# Tuning a nanobody against transcription elongation factor 1 homolog

Target, transcription elongation factor 1 homolog: MQYCTDLTTNKALLSDPMARRKSKRKPPPKKKMTGNLDTQFTCPFCNHEKSCDVKMERTRNTGIISCSVCLEEFQTPITYLSEPVDVYSDWIDACEAANQ

Starting nanobody: QVQLQESGGGLVQAGGSLRLSCAASRSDFLILGMNWYRQPPGMQRELVATISYRGSTYYADSVKGRFTISRDRARNTVYLQMNSLKPEDTGVYYCNANIRDRETRELNDYWGQGTQVTVSS

Co-folded model of the target and the binder:
């Protein structure tokens, strides 16, 4: 049994891991776009894999990350160079400081 | 280069206890969350216990009350205390953890090589 719930609306988007490891010698393929559904972030509170969604609110210079399973969330300032992984990394840094 | 290293397995009689440990092979890598899985003979691998980086725990119903997952943050080590062992607890126990390189902030998932636990009746 997985953690508390595996059933999440998780944006109701089609998850498609096939975009990895493309083969050689083919006609130019159409781009495969899965968006942020492929983020691989494990929640530091419940340890559920691939449960954390990042929202980059660039007009407000704010990154927001939340777990779809346990609903813990975190936000941090971002710049135009920031990526979702930077928001997650800031969350882990905050958790590390709190664990001291 | 970093590896997860399990230890503490072995042969024990029913009703006995064992304590498994899982640690990263290099101190510059931080264990975040960790899972213990087991693979009984002839069966597929199953989740046994979980501890998150913040310390929340979860246990499979079959081990609740008998197994305790814990961590020692100073030693960067996670433990599985297994009490009141039964023959059906026999299997290879694997640790699986999300690990962070403290310098680069890179994240990777790792599996240990496994440690055999055998509970005789």

The site joined a target loop, Pro44 to Asn47, with an acidic helix running through Tyr88, Ile92 and Glu96. The nanobody's CDR2 hydrogen-bonded to the loop's backbone, while its CDR3 arginines paired with acids on the helix. Numbering is sequential along each chain, not by an antibody scheme.

All structures and binding effects here are predictions, and experiments might show something different.

## Step 1

With phenylalanine in place of Arg100 and glutamate in place of Leu107, computed binding went down. Arg100 had formed a salt bridge with target Asp93, and Leu107 had rested on target Tyr88. The variant had no reliable pose, but a more negative CDR3 may have suited the acidic helix poorly.

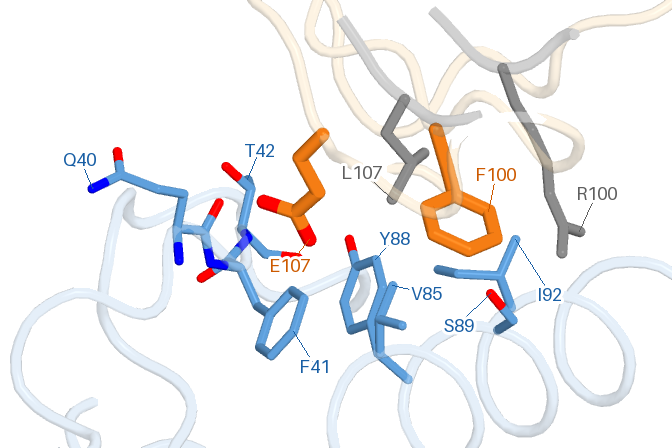
Phe100 and Glu107 near target Phe41, Tyr88 and Ile92, with old side chains gray, new ones orange and target residues blue. Only one of the repeated predictions is pictured each time, with dashes for its possible hydrogen bonds; the text goes by what most predictions agree on, which may be fewer bonds.

## Step 2

Glutamine in place of Leu30, histidine in place of Tyr53 and proline in place of Tyr58 sent computed binding far down. Only Tyr53 had made substantial contact, against target Pro44, Cys95 and Glu96. No convincing complex emerged; weaker packing or a proline-distorted strand could have been responsible.

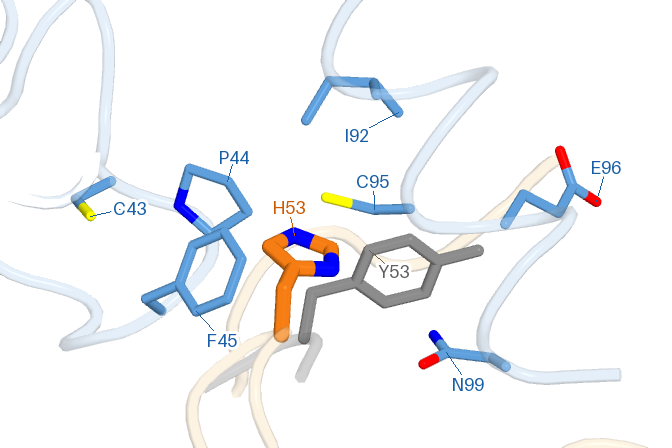
Histidine in place of Tyr53, near target Pro44, Cys95 and Glu96.

## Step 3

Given serine in place of Tyr53 and lysine in place of Arg105, computed binding dropped sharply. Serine offered little surface to replace the ring. Lysine kept the charge but perhaps not arginine's ability to bridge target Asp90 and Asp93. The pose was too uncertain to check.

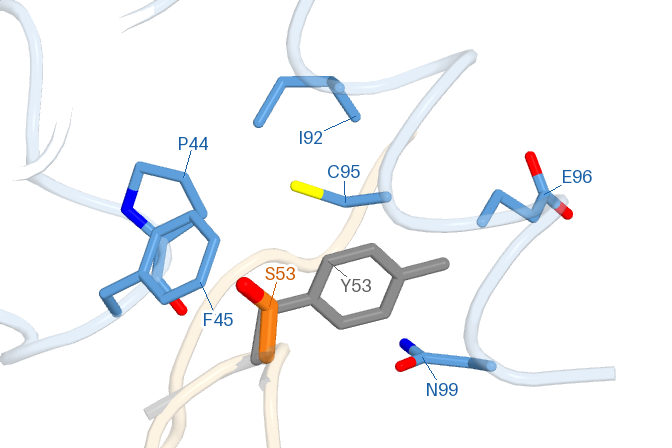
Serine in place of Tyr53, near target Pro44, Ile92 and Cys95.

## Step 4

Histidine in place of Asn35, aspartate in place of Tyr53 and isoleucine in place of Arg105 took computed binding far down. Asn35 had hydrogen-bonded to target Asn47, and isoleucine could not replace Arg105's salt bridges. Aspartate may also have repelled target Glu96, though no dependable structure showed this.

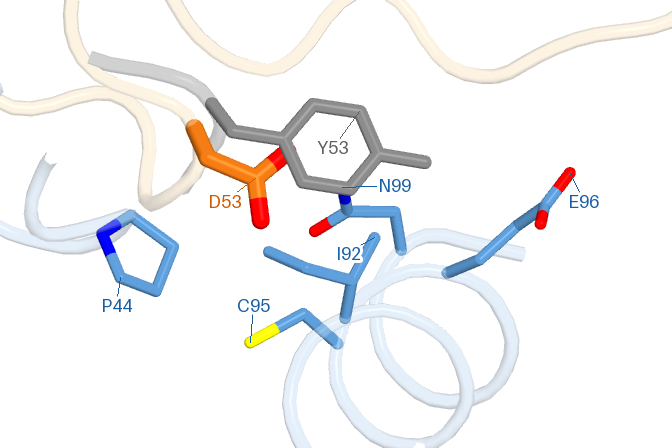
Aspartate in place of Tyr53, near target Pro44 and Glu96.

## Step 5

With glutamine in place of Ser52, leucine in place of Tyr53 and alanine in place of Leu107, computed binding fell steeply. Ser52 had sat close against the target loop, bonding to the backbone of Pro44 and Phe45. Glutamine may have been too long there, and alanine too short to reach target Tyr88. The binder's placement was unresolved.

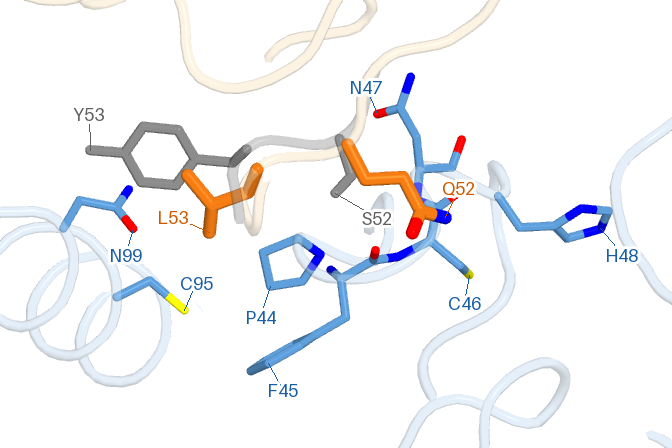
The swaps to Gln52 and Leu53, near target Pro44, Phe45 and Cys46.

## Step 6

With phenylalanine in place of Arg100 and tyrosine in place of Asn108, computed binding went up. Position 100 traded its bridge to target Asp93 for packing against Val85, Tyr88 and Ser89, a patch suited to an aromatic ring. As the pose shifted, binder Arg102 picked up Asp93, Arg105 moved to target Glu83 and Asp86, and binder Asn98 bonded to target Asn47.

Position 108 made no lasting contact before or after. Still, Phe100 had also appeared in step 1, so it could not take sole credit. This variant became the incumbent, the design that later swaps were made on.

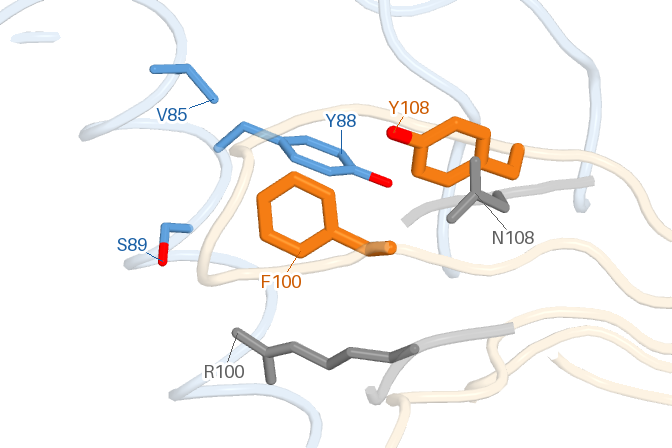
The swaps to Phe100 and Tyr108, with target Val85, Tyr88 and Ser89.

## Step 7

Isoleucine in place of Leu32, leucine in place of Gly33 and tyrosine in place of Leu107 drove computed binding far down. Leu32 had leaned on target Ile92, Gly33 had grazed target Asn47, and Leu107 had covered target Phe41 and Tyr88. Crowding was a plausible cause, with no trustworthy pose to confirm it.

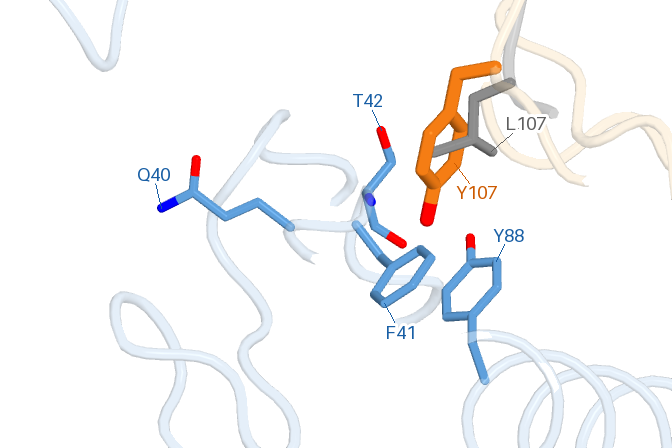
Tyrosine in place of Leu107, near target Phe41, Thr42 and Tyr88.

## Step 8

Glutamate in place of Tyr53, with arginine back in place of Phe100, lowered computed binding greatly. The variant could not be placed reliably. It had lost the ring against target Val85 and Tyr88, and probably brought a negative charge near target Glu96.

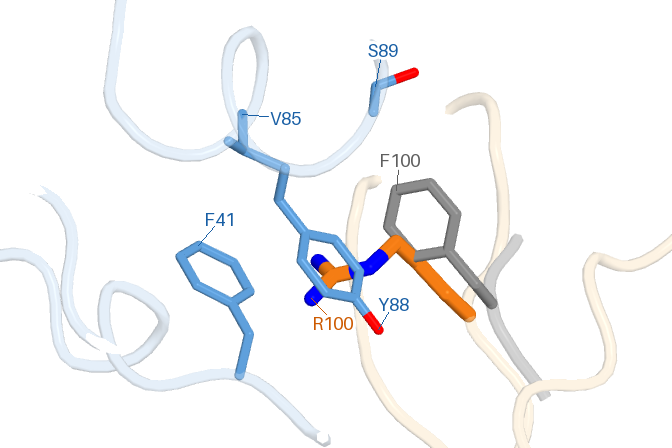
Arginine in place of Phe100, near target Val85, Tyr88 and Ser89.

## Step 9

With tryptophan in place of Leu32, histidine in place of Arg105 and lysine in place of Asp109, computed binding went far down. Lysine might have relieved Asp109's repulsion from target Glu49. Any benefit was presumably outweighed by bulk against target Ile92 or lost bridges to target Glu83 and Asp86, but no clear pose resulted.

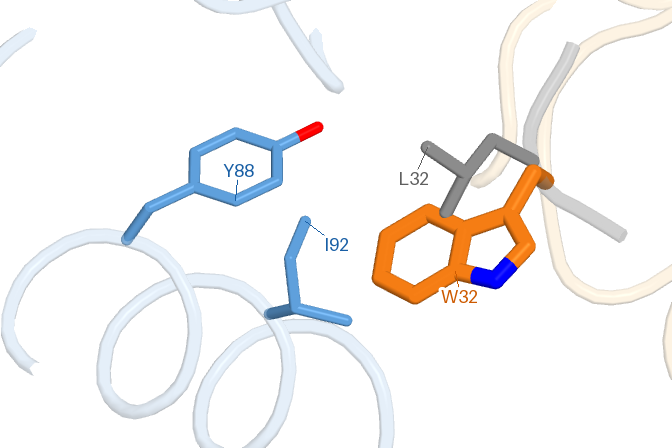
Tryptophan in place of Leu32, near target Tyr88 and Ile92.

## Step 10

Isoleucine in place of Leu32, tyrosine in place of Gly33 and tyrosine in place of Asp109 brought computed binding down sharply. Ile32 still met target Ile92, and both tyrosines hydrogen-bonded to target Glu49. However, the binder moved, breaking the bonds from its Asn35 to target Asn47 and its Ser52 to target Pro44. The new contacts apparently did not repay that loss.

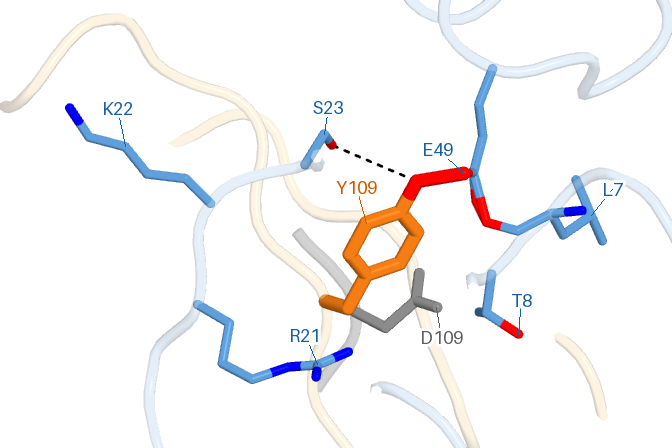
Tyrosine in place of Asp109, near target Lys22 and Glu49.

## Step 11

With alanine in place of Phe100 and serine in place of Arg105, computed binding plunged. Both original residues had lain against target Val85, with Arg105 also bridging target Glu83 and Asp86. The short replacements probably could not hold the helix, and the pose became uncertain.

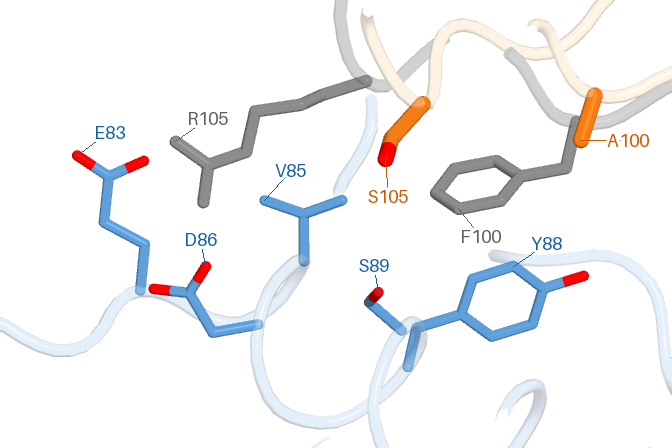
The swaps to Ala100 and Ser105, near target Glu83, Val85 and Asp86.

## Step 12

With leucine in place of Tyr53, valine in place of Arg54 and glutamate in place of Leu107, computed binding went up. Leu53 and Val54 kept the backbone bonds to target Pro44 and the packing on target Cys95. In the shifted pose, Leu53 met target Ile92 instead of Glu96, a good match for a nonpolar side chain. Glu107 left target Tyr88, stayed on Phe41 and hydrogen-bonded to the side chain and backbone of target Thr42.

Leu53 and Glu107 had each appeared in a losing variant, so their context evidently mattered. All three swaps entered the incumbent.

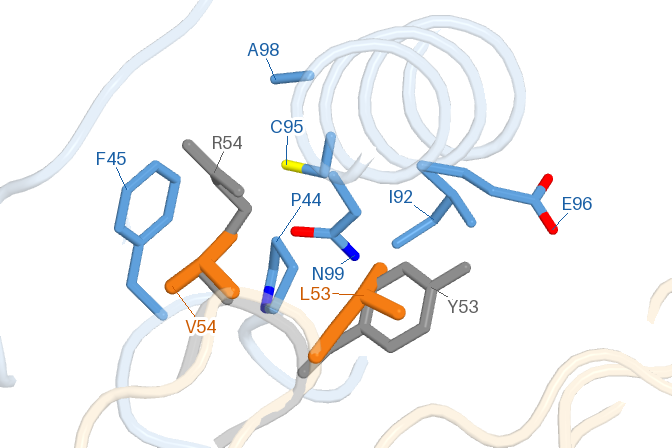
The swaps to Leu53 and Val54, near target Pro44, Phe45, Ile92 and Cys95.

## Step 13

Glutamine in place of Tyr58 and methionine in place of Phe100 sent computed binding down. Position 58 exchanged packing on target Cys46 for a bond to its backbone. Met100 settled on target Ile92, away from the Val85 patch, while binder Arg102 and Arg105 lost their bridges to target Asp93 and Glu83, respectively. The ring may have helped position CDR3.

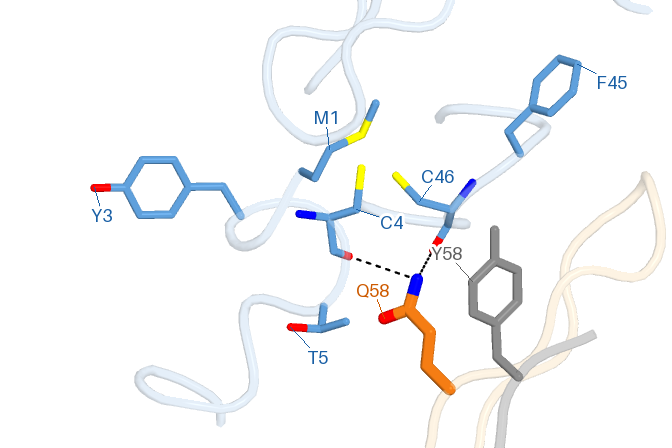
Glutamine in place of Tyr58, near target Phe45 and Cys46.

## Step 14

With arginine in place of Gly33 and phenylalanine in place of Tyr58, computed binding went down steeply. Arg33 gained a salt bridge to target Glu49, but Phe58 lost touch with target Cys46. The binder also shifted, losing hydrogen bonds from its Asn35 and Asn98 to target Asn47 and from its Leu53 to target Asn99, which likely cost more than the bridge gave.

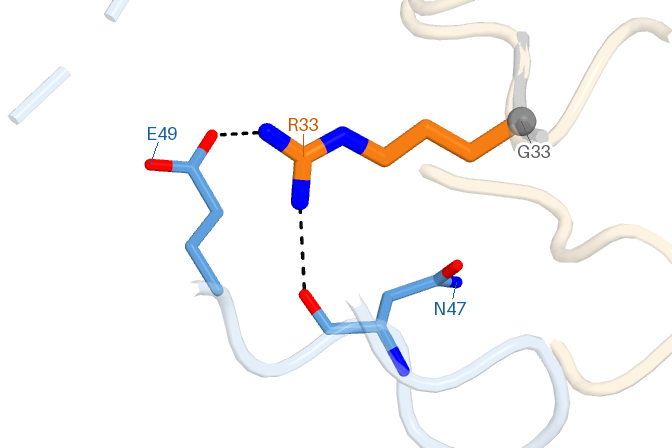
Arginine in place of Gly33, near target Asn47 and Glu49.

## Step 15

Phenylalanine in place of Leu32 and alanine in place of Gly33 pushed computed binding far down. Phe32 added packing on target Thr42, Cys43 and Pro44, while Ala33 only brushed target Asn47. The same hydrogen bonds broke as in step 14, suggesting that extra CDR1 bulk displaced the binder.

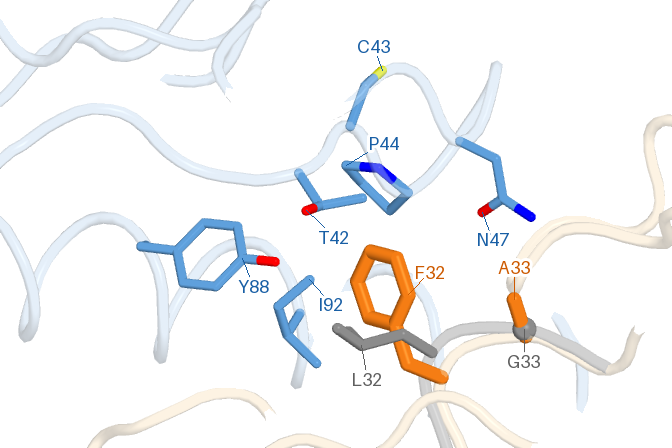
The swaps to Phe32 and Ala33, near target Thr42, Pro44 and Asn47.

## Step 16

Given tryptophan in place of Ser52 and lysine in place of Arg105, computed binding fell a long way. Tryptophan probably could not fit serine's niche against target Phe45 and Cys46, and lysine may have bridged the target's acids less well. There was no reliable pose to inspect.

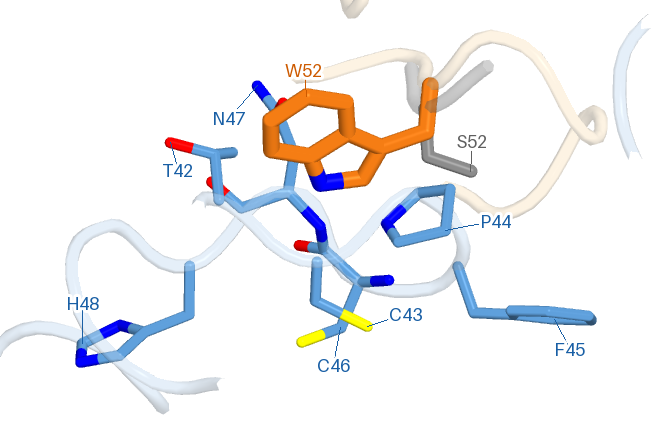
Tryptophan in place of Ser52, near target Pro44, Phe45 and Cys46.

## Step 17

Threonine in place of Ser56, glycine in place of Asn98 and valine in place of Ile99 left computed binding about level. Thr56 preserved the hydrogen bond to target Phe45's backbone, and position 99 made no steady contact either way. Asn98's bond to target Asn47 vanished as the pose shifted, so it seemed dispensable here. The incumbent stayed.

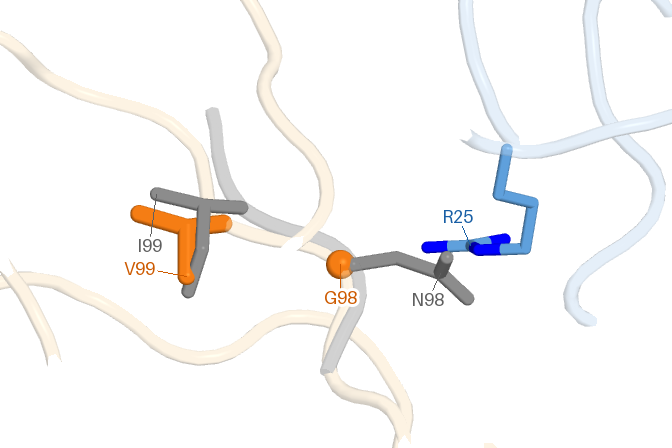
The swaps to Gly98 and Val99, with target Arg25.

## What the target wanted

The best design came from step 12: QVQLQESGGGLVQAGGSLRLSCAASRSDFLILGMNWYRQPPGMQRELVATISLVGSTYYADSVKGRFTISRDRARNTVYLQMNSLKPEDTGVYYCNANIFDRETREEYDYWGQGTQVTVSS

It carried Leu53, Val54, Phe100, Glu107 and Tyr108. Its computed binding was far above the starting design's, with moderate confidence in the predicted interface.

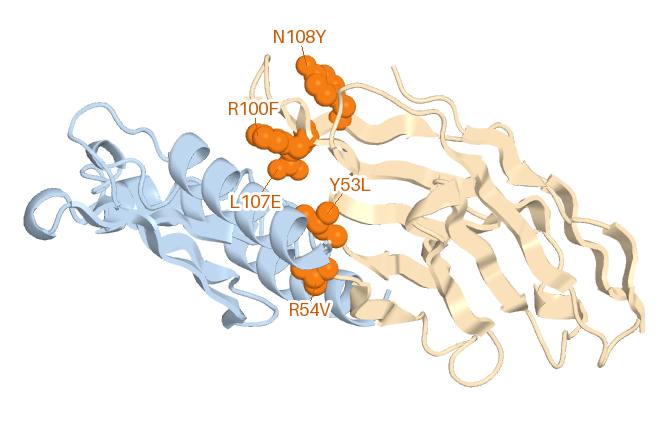
The final complex, with the target pale blue, the binder pale orange and changed side chains as orange spheres.

At the target loop, the predictions favored a small hydrogen-bonding residue at binder position 52, a hydroxyl at 56, and Asn35 facing target Asn47. Nonpolar side chains at binder positions 53 and 54 suited target Pro44 and Cys95. Along the helix, the favored arrangement put Leu32 on target Ile92, an aromatic ring at 100 on target Val85 and Tyr88, and arginines at 102 and 105 against the acids. Nearby, Glu107 bonded to target Thr42.

The predictions disfavored variants with more bulk at binder positions 32, 33 or 52, small polar or acidic residues at 53, or a replacement for Arg105. New contacts to target Glu49 did not pay when existing loop bonds broke. Since every step combined swaps, these single-position preferences remain inferences.